The target is a SET domain-containing protein from the Terrabacteria group.

Target sequence: MWFDHRLVMRPSPIHGVGTFTTQDITAGELLILVTGGLIYTREDRDLGRVRLAGELYNEEELPTGELIVTPKVFHYYINHADEPNIVDLTRHPASTQYVALRDIRAGEELTARYL

Starting minibinder sequence: MLRIIDEVNDEEYEIDTSSLQYNFDDGEIILRKKGDKYYIIYISEDGEESKMEVLAEVFEDFLAFLLHLVDQSR

In silico complex, binder last:
């Protein structure tokens, strides 16, 4: 897990809480890296061996057929825009790598396109 | 490793997270409360610190998630 020191979370005019930059960001800079999660099998889930707090996590299927749970913290507090200023380069259930799509000025809110 | 630092009340907790499959990064997560401010801090395995000031609700949500994962692994 890594996040740029210029980032802060504040009340957002778009929705709820948003992530903002306190300084100028140049296009292509890495801003947020979140990796890892809790990995388990579908059998473990079906047998009740894993019990999860539903609203605070993402559950996705890995290429292996296993399930992974990751925290929503950075995903949940980055708001959507149709013309976003950041993008997730990895597009992998176990990894999030947000980079700047364009120059972002100090005080701007970071936005991503939800799928 | 999860560390919770409450500088207002001079309290600190360390929670062993080595049994969790969550930490692909092998780093340390620090949840720090200092004055009226809240921080999520990550220290990588090579000692590089990343730090974000967050709202109290974000701090509490992330703490609850991490504690829930620890309870799951017990």
């Amino acid at each position: 897990m890594w996040f740029d020191h210029r980032l802060v979370m504040r009340p957002s005019p778009i929705h709820g809480v948003g992530t903002f930059t306190t300084q100028d960001i140049t296009a292509g800079e890495l801003l947020i890296l979140v990796t890892g999660g809790l990995i388990y099998t579908r059998e473990d889930r079906d047998l009740g061996r894993v019990r999860l707090a539903g609203e605070l996590y993402n559950e996705e299927e890995l290429p292996t057929g296993e399930l992974i749970v990751t925290p929503k913290v950075f995903h949940y507090y980055i708001n959507h825009a149709d013309e976003p200023n950041i993008v997730d380069l990895t597009r992998h259930p176990a990894s999030t790598q947000y980079v700047a799509l364009r120059d972002i000025r100090a005080g701007e809110e970071l936005t991503a396109r939800y799928l | 490793m999860l560390r919770i630092i409450d500088e207002v009340n001079d309290e600190e907790y360390e929670i062993d997270t080595s049994s969790l499959q969550y930490n692909f990064d092998d780093g340390e997560i620090i949840l720090r409360k200092k004055g009226d401010k809240y921080y999520i801090i990550y220290i990588s395995e090579d000692g590089e610190e990343s730090k974000m000031e967050v709202l109290a609700e974000v701090f509490e949500d992330f703490l609850a998630f991490l504690l829930h994962l620890v309870d799951q692994s017990r």

All structures and binding effects described here are computational predictions, with no experimental measurement behind them.

The first mutant, Glu57Trp/Val58Ile, alters the helix of the starting binder, which is the initial reference and cannot be placed reliably on the target. With these substitutions in place, the binder is predicted to underperform the reference. Its placement remains uncertain, so contacts offer no explanation.

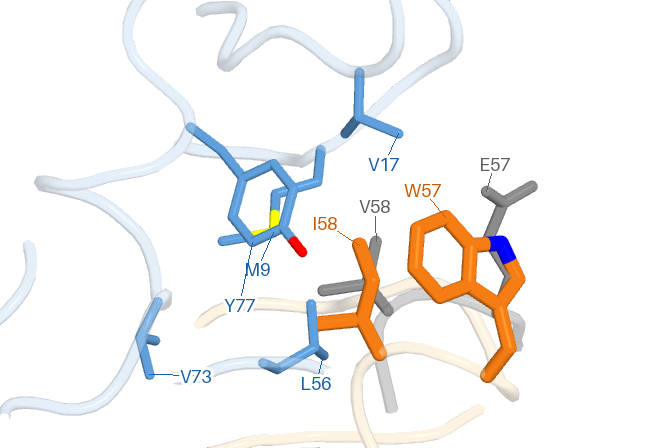
Glu57Trp/Val58Ile near target Met9, Val17, Leu56, Val73 and Tyr77, with old side chains gray, new ones orange and target residues blue. Dashes in these pictures mark polar contacts in a single prediction; some don't hold up in repeat predictions, and the text doesn't count them.

His68Phe replaces another helix residue whose partners are undefined. Under this substitution, the modelled interaction is favoured, and the mutant becomes the reference. The binder now adopts a credible position, with Phe68 against target Arg51, Leu52 and Tyr57. A nonpolar ring probably suits this largely hydrophobic patch better than a polar imidazole.

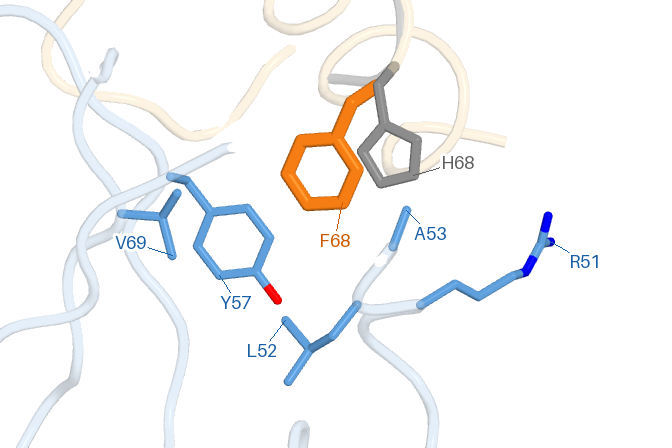
His68Phe with target Arg51, Leu52, Ala53, Tyr57 and Val69.

Gln72Leu removes a helix amide that rests against target Leu38, Val50 and Arg51 and hydrogen-bonds to the Arg51 backbone. Predicted affinity decreases relative to the reference, which stands. The binding mode becomes uncertain again, plausibly because leucine cannot supply that bond.

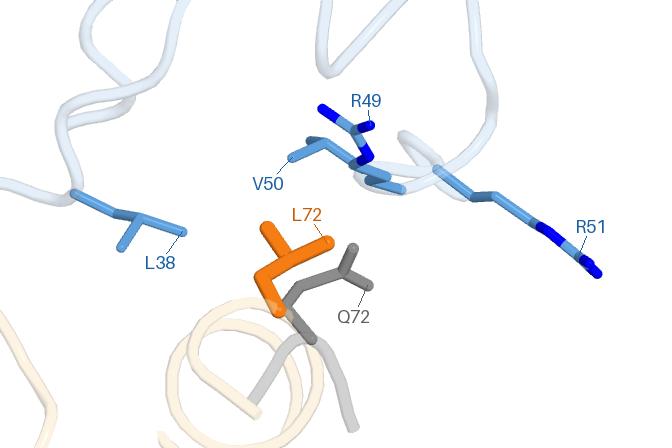
Gln72Leu with target Leu38, Arg49, Val50 and Arg51.

Gln21Trp/Gln72Asn shortens the same amide and replaces a loop glutamine that grazes target Gly37, Leu38 and Ile39. Once these substitutions are introduced, the design is expected to bind much more tightly, and both are carried forward. Asn72 keeps the backbone bond to target Arg51, while Trp21 only brushes target Gly37 and Ile39. Elsewhere, binder Ile40 reaches target Phe3 and binder Phe68 reaches target Val69. The interface may have settled into a better fit, but neither substitution can be credited alone.

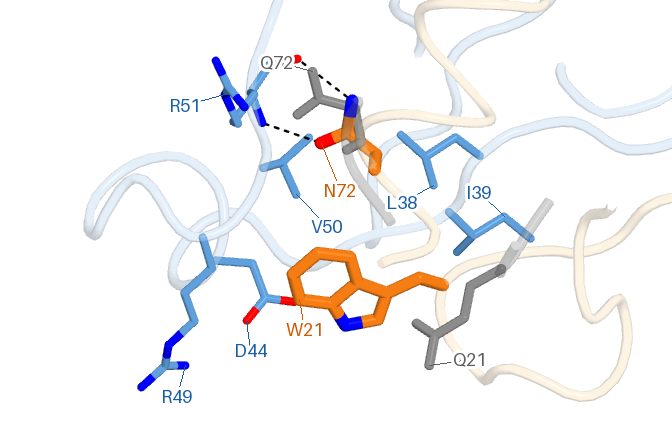
Gln21Trp/Gln72Asn with target Leu38, Ile39, Asp44, Arg49, Val50 and Arg51.

Trp21Arg/Phe24Asn exchanges the lightly engaged tryptophan and a loop phenylalanine lying on target Gly36 and Gly37. With both in place, the binder falls far below the reference in the prediction, and the pair is discarded. Arg21 forms a salt bridge with target Glu66 and bonds to the target Ile39 backbone, but Asn24 has no lasting partner, and several helix contacts disappear. The new polar interactions apparently cannot compensate for the missing rings.

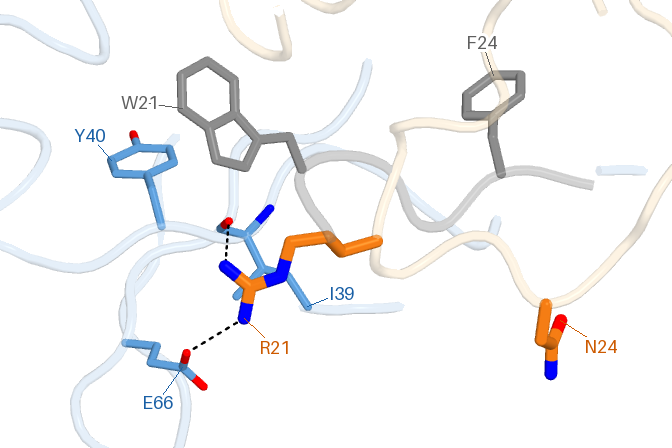
Trp21Arg/Phe24Asn with target Ile39, Tyr40 and Glu66, the old binder laid onto the new pose.

In Asn23Arg/Asn72Gln, the outgoing Asn23 contacts target Gly36 and pairs backbone to backbone with target Gly37; Asn72 touches target Leu38 and bonds to target Arg51. Under this combination, the computed interaction is strongly disfavoured, leaving the reference unchanged. Arg23 disengages, and binder Phe24 leaves target Gly36. Gln72 preserves its hydrogen bond but not the contact with Leu38. A disturbed loop is a likely cause, although the substitutions are not separated.

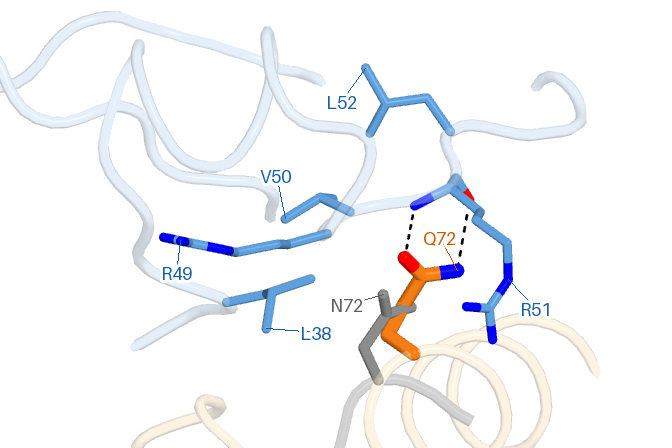
Asn72Gln with target Leu38, Arg49, Val50, Arg51 and Leu52.

Glu53Val/Phe65Asn/Asn72Thr changes the same helix amide and two other sites. Binder Glu53, in a strand, pairs with the target Met9 backbone and forms a salt bridge with target Arg10; binder Phe65 covers target Tyr57, Val69, Thr70 and Pro71. Predicted affinity drops sharply, and the reference is retained. No dependable binding mode remains. Removing the charge, the ring or the amide could each contribute.

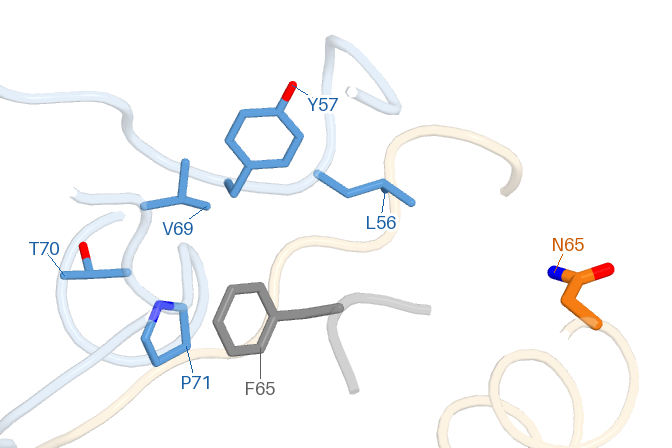
Phe65Asn with target Leu56, Tyr57, Val69, Thr70 and Pro71, the mutant laid onto the earlier design's pose.

Phe68His restores histidine where the ring now lies among target Leu38, Arg51, Leu52, Tyr57 and Val69. Once it is introduced, the design becomes a much weaker binder in the model and is set aside. The binder again lacks a well-defined position, suggesting that Phe68 anchors the helix.

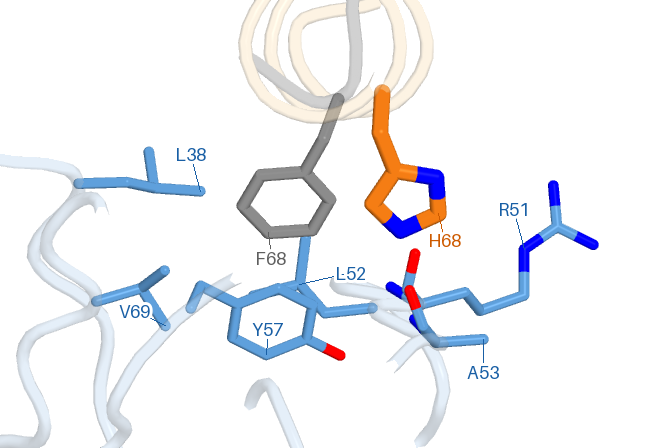
Phe68His with target Leu38, Arg51, Leu52, Ala53, Tyr57 and Val69.

Phe59Leu alters a helix residue with no persistent target contact. With leucine in place, the binder is predicted to outperform the reference and replaces it. Leu59 also stays clear of the target, but binder Phe68 and Asn72 gain contact with target Val50 while some other contacts lapse. The effect is presumably indirect, perhaps a small adjustment of the helix.

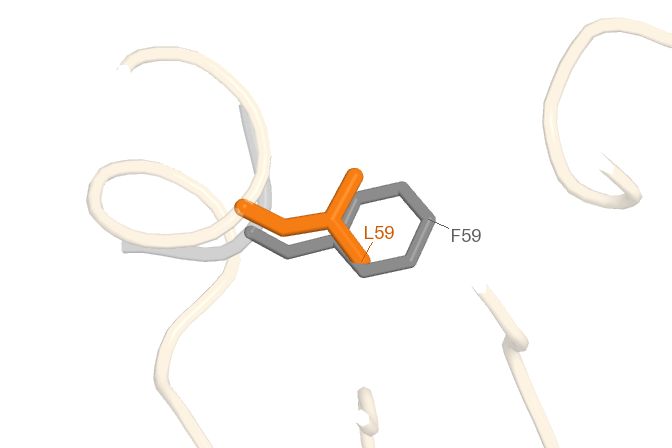
Phe59Leu, with no target residue close enough to be drawn.

Phe68His is applied to this new reference, in which the ring contacts target Leu38, Val50, Arg51, Leu52, Leu56 and Val69. Under this substitution, the modelled interaction is strongly disfavoured, so phenylalanine stays. His68 merely skims target Arg51 and Tyr57, and binder Asn72 loses target Val50. The smaller, more polar ring seems unable to hold the hydrophobic cluster.

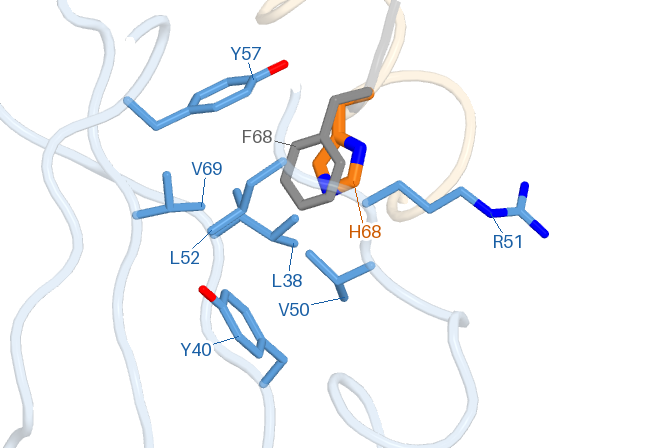
Phe68His with target Leu38, Tyr40, Val50, Arg51, Leu52, Tyr57 and Val69.

Leu20Pro/Glu60Lys/Asp71Glu involves peripheral residues. In the loop, Leu20 grazes target Gly37 and Ile39; in the helix, Glu60 has no steady partner and Asp71 just reaches target Arg51. Predicted affinity increases, and all three substitutions enter the reference. Pro20 and Lys60 make no sustained contact, while the longer Glu71 lies against Arg51. Binder Trp21 now contacts target Tyr40 and Arg49 and hydrogen-bonds to target Asp44. Proline may stiffen the loop so as to seat the tryptophan, though its contribution is not isolated.

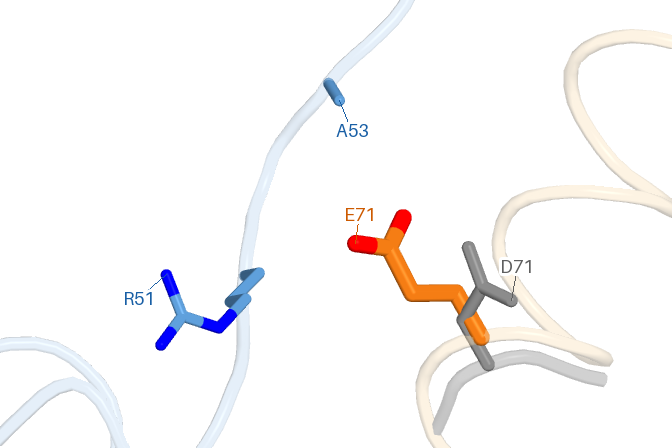
Asp71Glu with target Arg51 and Ala53.

Asp61Met replaces a helix carboxylate that touches target Leu56 and hydrogen-bonds to target Tyr77. Once it is introduced, the design is expected to bind about as tightly as the reference, which is kept. Met61 lies against target Val73, Tyr76 and Tyr77, so nonpolar packing may roughly offset the lost bond.

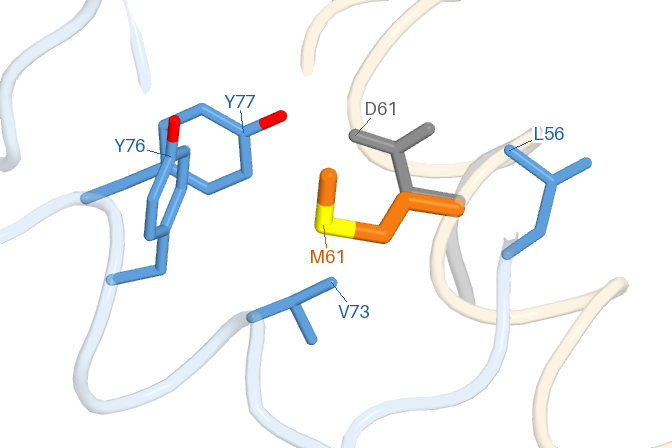
Asp61Met with target Leu56, Val73, Tyr76 and Tyr77.

Leu55Phe/Phe68Tyr enlarges a loop leucine resting on target Arg10, Pro11 and Val17, and adds a hydroxyl to the ring contacting target Leu38, Val50, Leu52 and Val69. With both in place, the binder is predicted to underperform the reference by a wide margin and is dropped. Phe55 keeps the same partners, and Tyr68 adds a bond to the target Arg51 backbone. However, binder Trp21 loses its bond to target Asp44, and binder Phe24 leaves target Met1 and Pro71. Extra bulk at either site may displace the loop carrying these rings.

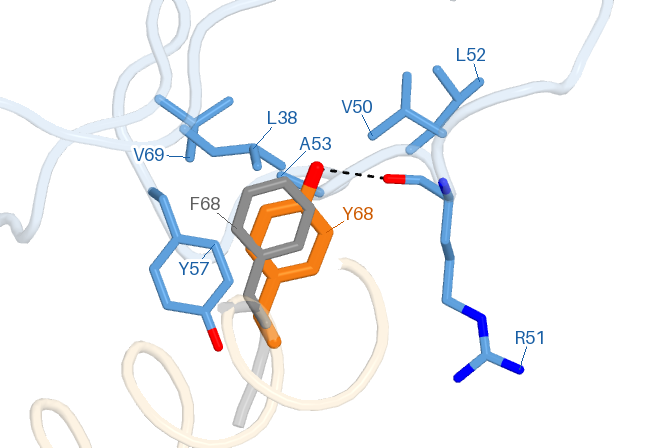
Phe68Tyr with target Leu38, Val50, Arg51, Leu52, Ala53, Tyr57 and Val69.

Lys37Ser shortens a strand residue that has no regular contact with the target. Under this substitution, the computed interaction is essentially unaffected, and the reference stands. Serine is equally unengaged, consistent with a position outside the interface.

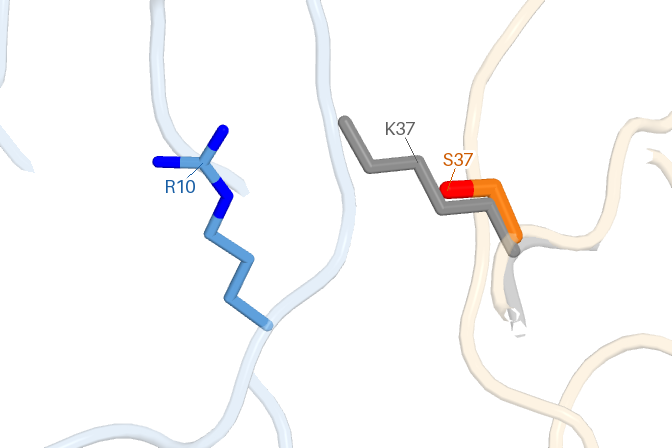
Lys37Ser with target Arg10.

Glu57Asp/Asn72Leu changes a helix glutamate lying on target Val17 and the amide that touches target Leu38 and Val50 and bonds to the target Arg51 backbone. Predicted affinity decreases steeply, and neither substitution is kept. Asp57 only brushes target Tyr77, and Leu72 retains only target Leu38. Binder Trp21 again loses its bond to target Asp44, and binder Phe24 slips from target Met1 and Pro71. The result fits the earlier cost of leucine at position 72, although Asp57 may share responsibility.

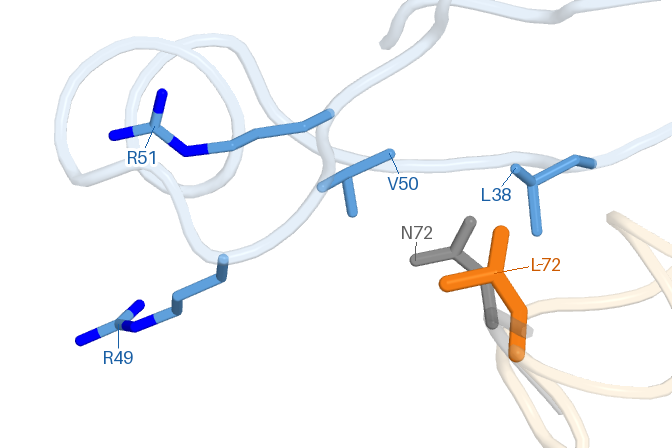
Asn72Leu with target Leu38, Arg49, Val50 and Arg51.

Met52Leu replaces a strand residue nestled against target Phe3, Leu7 and Met9. Once it is introduced, the design becomes a weaker binder in the model, and methionine is retained. Leu52 keeps those partners and adds target Phe74, but binder Asp25, Tyr42 and Phe68 lose target Met1, Phe3 and Val50, respectively. Branched leucine may fit less readily than flexible methionine, shifting the surrounding interface.

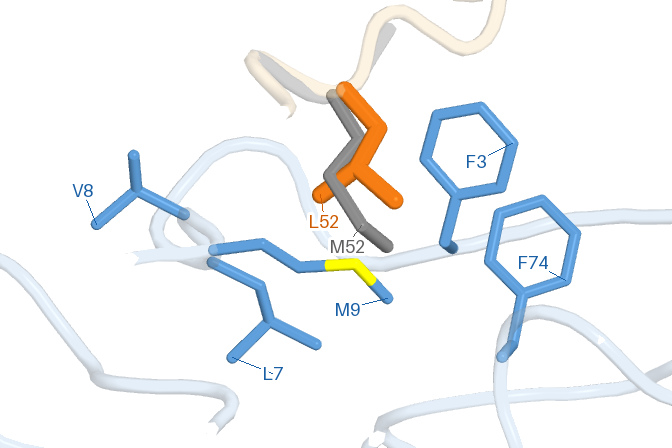
Met52Leu with target Phe3, Leu7, Val8, Met9 and Phe74.

The best design overall carries Leu20Pro/Gln21Trp/Phe59Leu/Glu60Lys/His68Phe/Asp71Glu/Gln72Asn. It is predicted to bind far better than the starting binder, with a well-defined interface.

Final sequence: MLRIIDEVNDEEYEIDTSSPWYNFDDGEIILRKKGDKYYIIYISEDGEESKMEVLAEVLKDFLAFLLFLVENSR

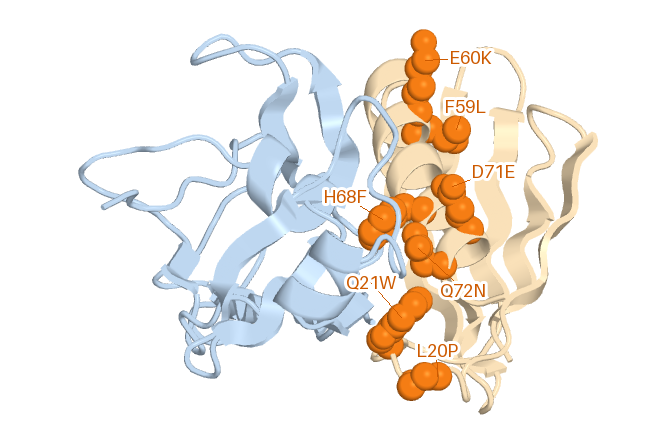
The final complex, with the target pale blue, the binder pale orange and side chains that differ from the start as orange spheres.

For this target, the predictions favour a helix with a nonpolar face and an amide near its end. Binder Phe68, against target Leu38, Val50, Leu52 and Val69, is the best-supported requirement. Binder Asn72 bonds to the target Arg51 backbone, while binder Val58, Phe62 and Phe65 cover the surface around target Pro71 and Val73. Position 61 accepts either aspartate or methionine.

Beside the helix, the predictions favour a loop in which binder Trp21 reaches target Tyr40 and Asp44, Asn23 pairs with the target Gly37 backbone, and Phe24 covers target Met1, Gly36 and Pro71, although these preferences rest on combined substitutions. On the other side, a binder strand pairs with the target Met9 backbone through Glu53 and sets a flexible Met52 against target Phe3, Leu7 and Met9.

The predictions argue against histidine at binder position 68 and leucine at 52 or 72, and less directly against replacing the interface rings with polar residues or enlarging positions 55 and 68 together. A new hydrogen bond or salt bridge is not expected to help if it comes at the expense of established packing.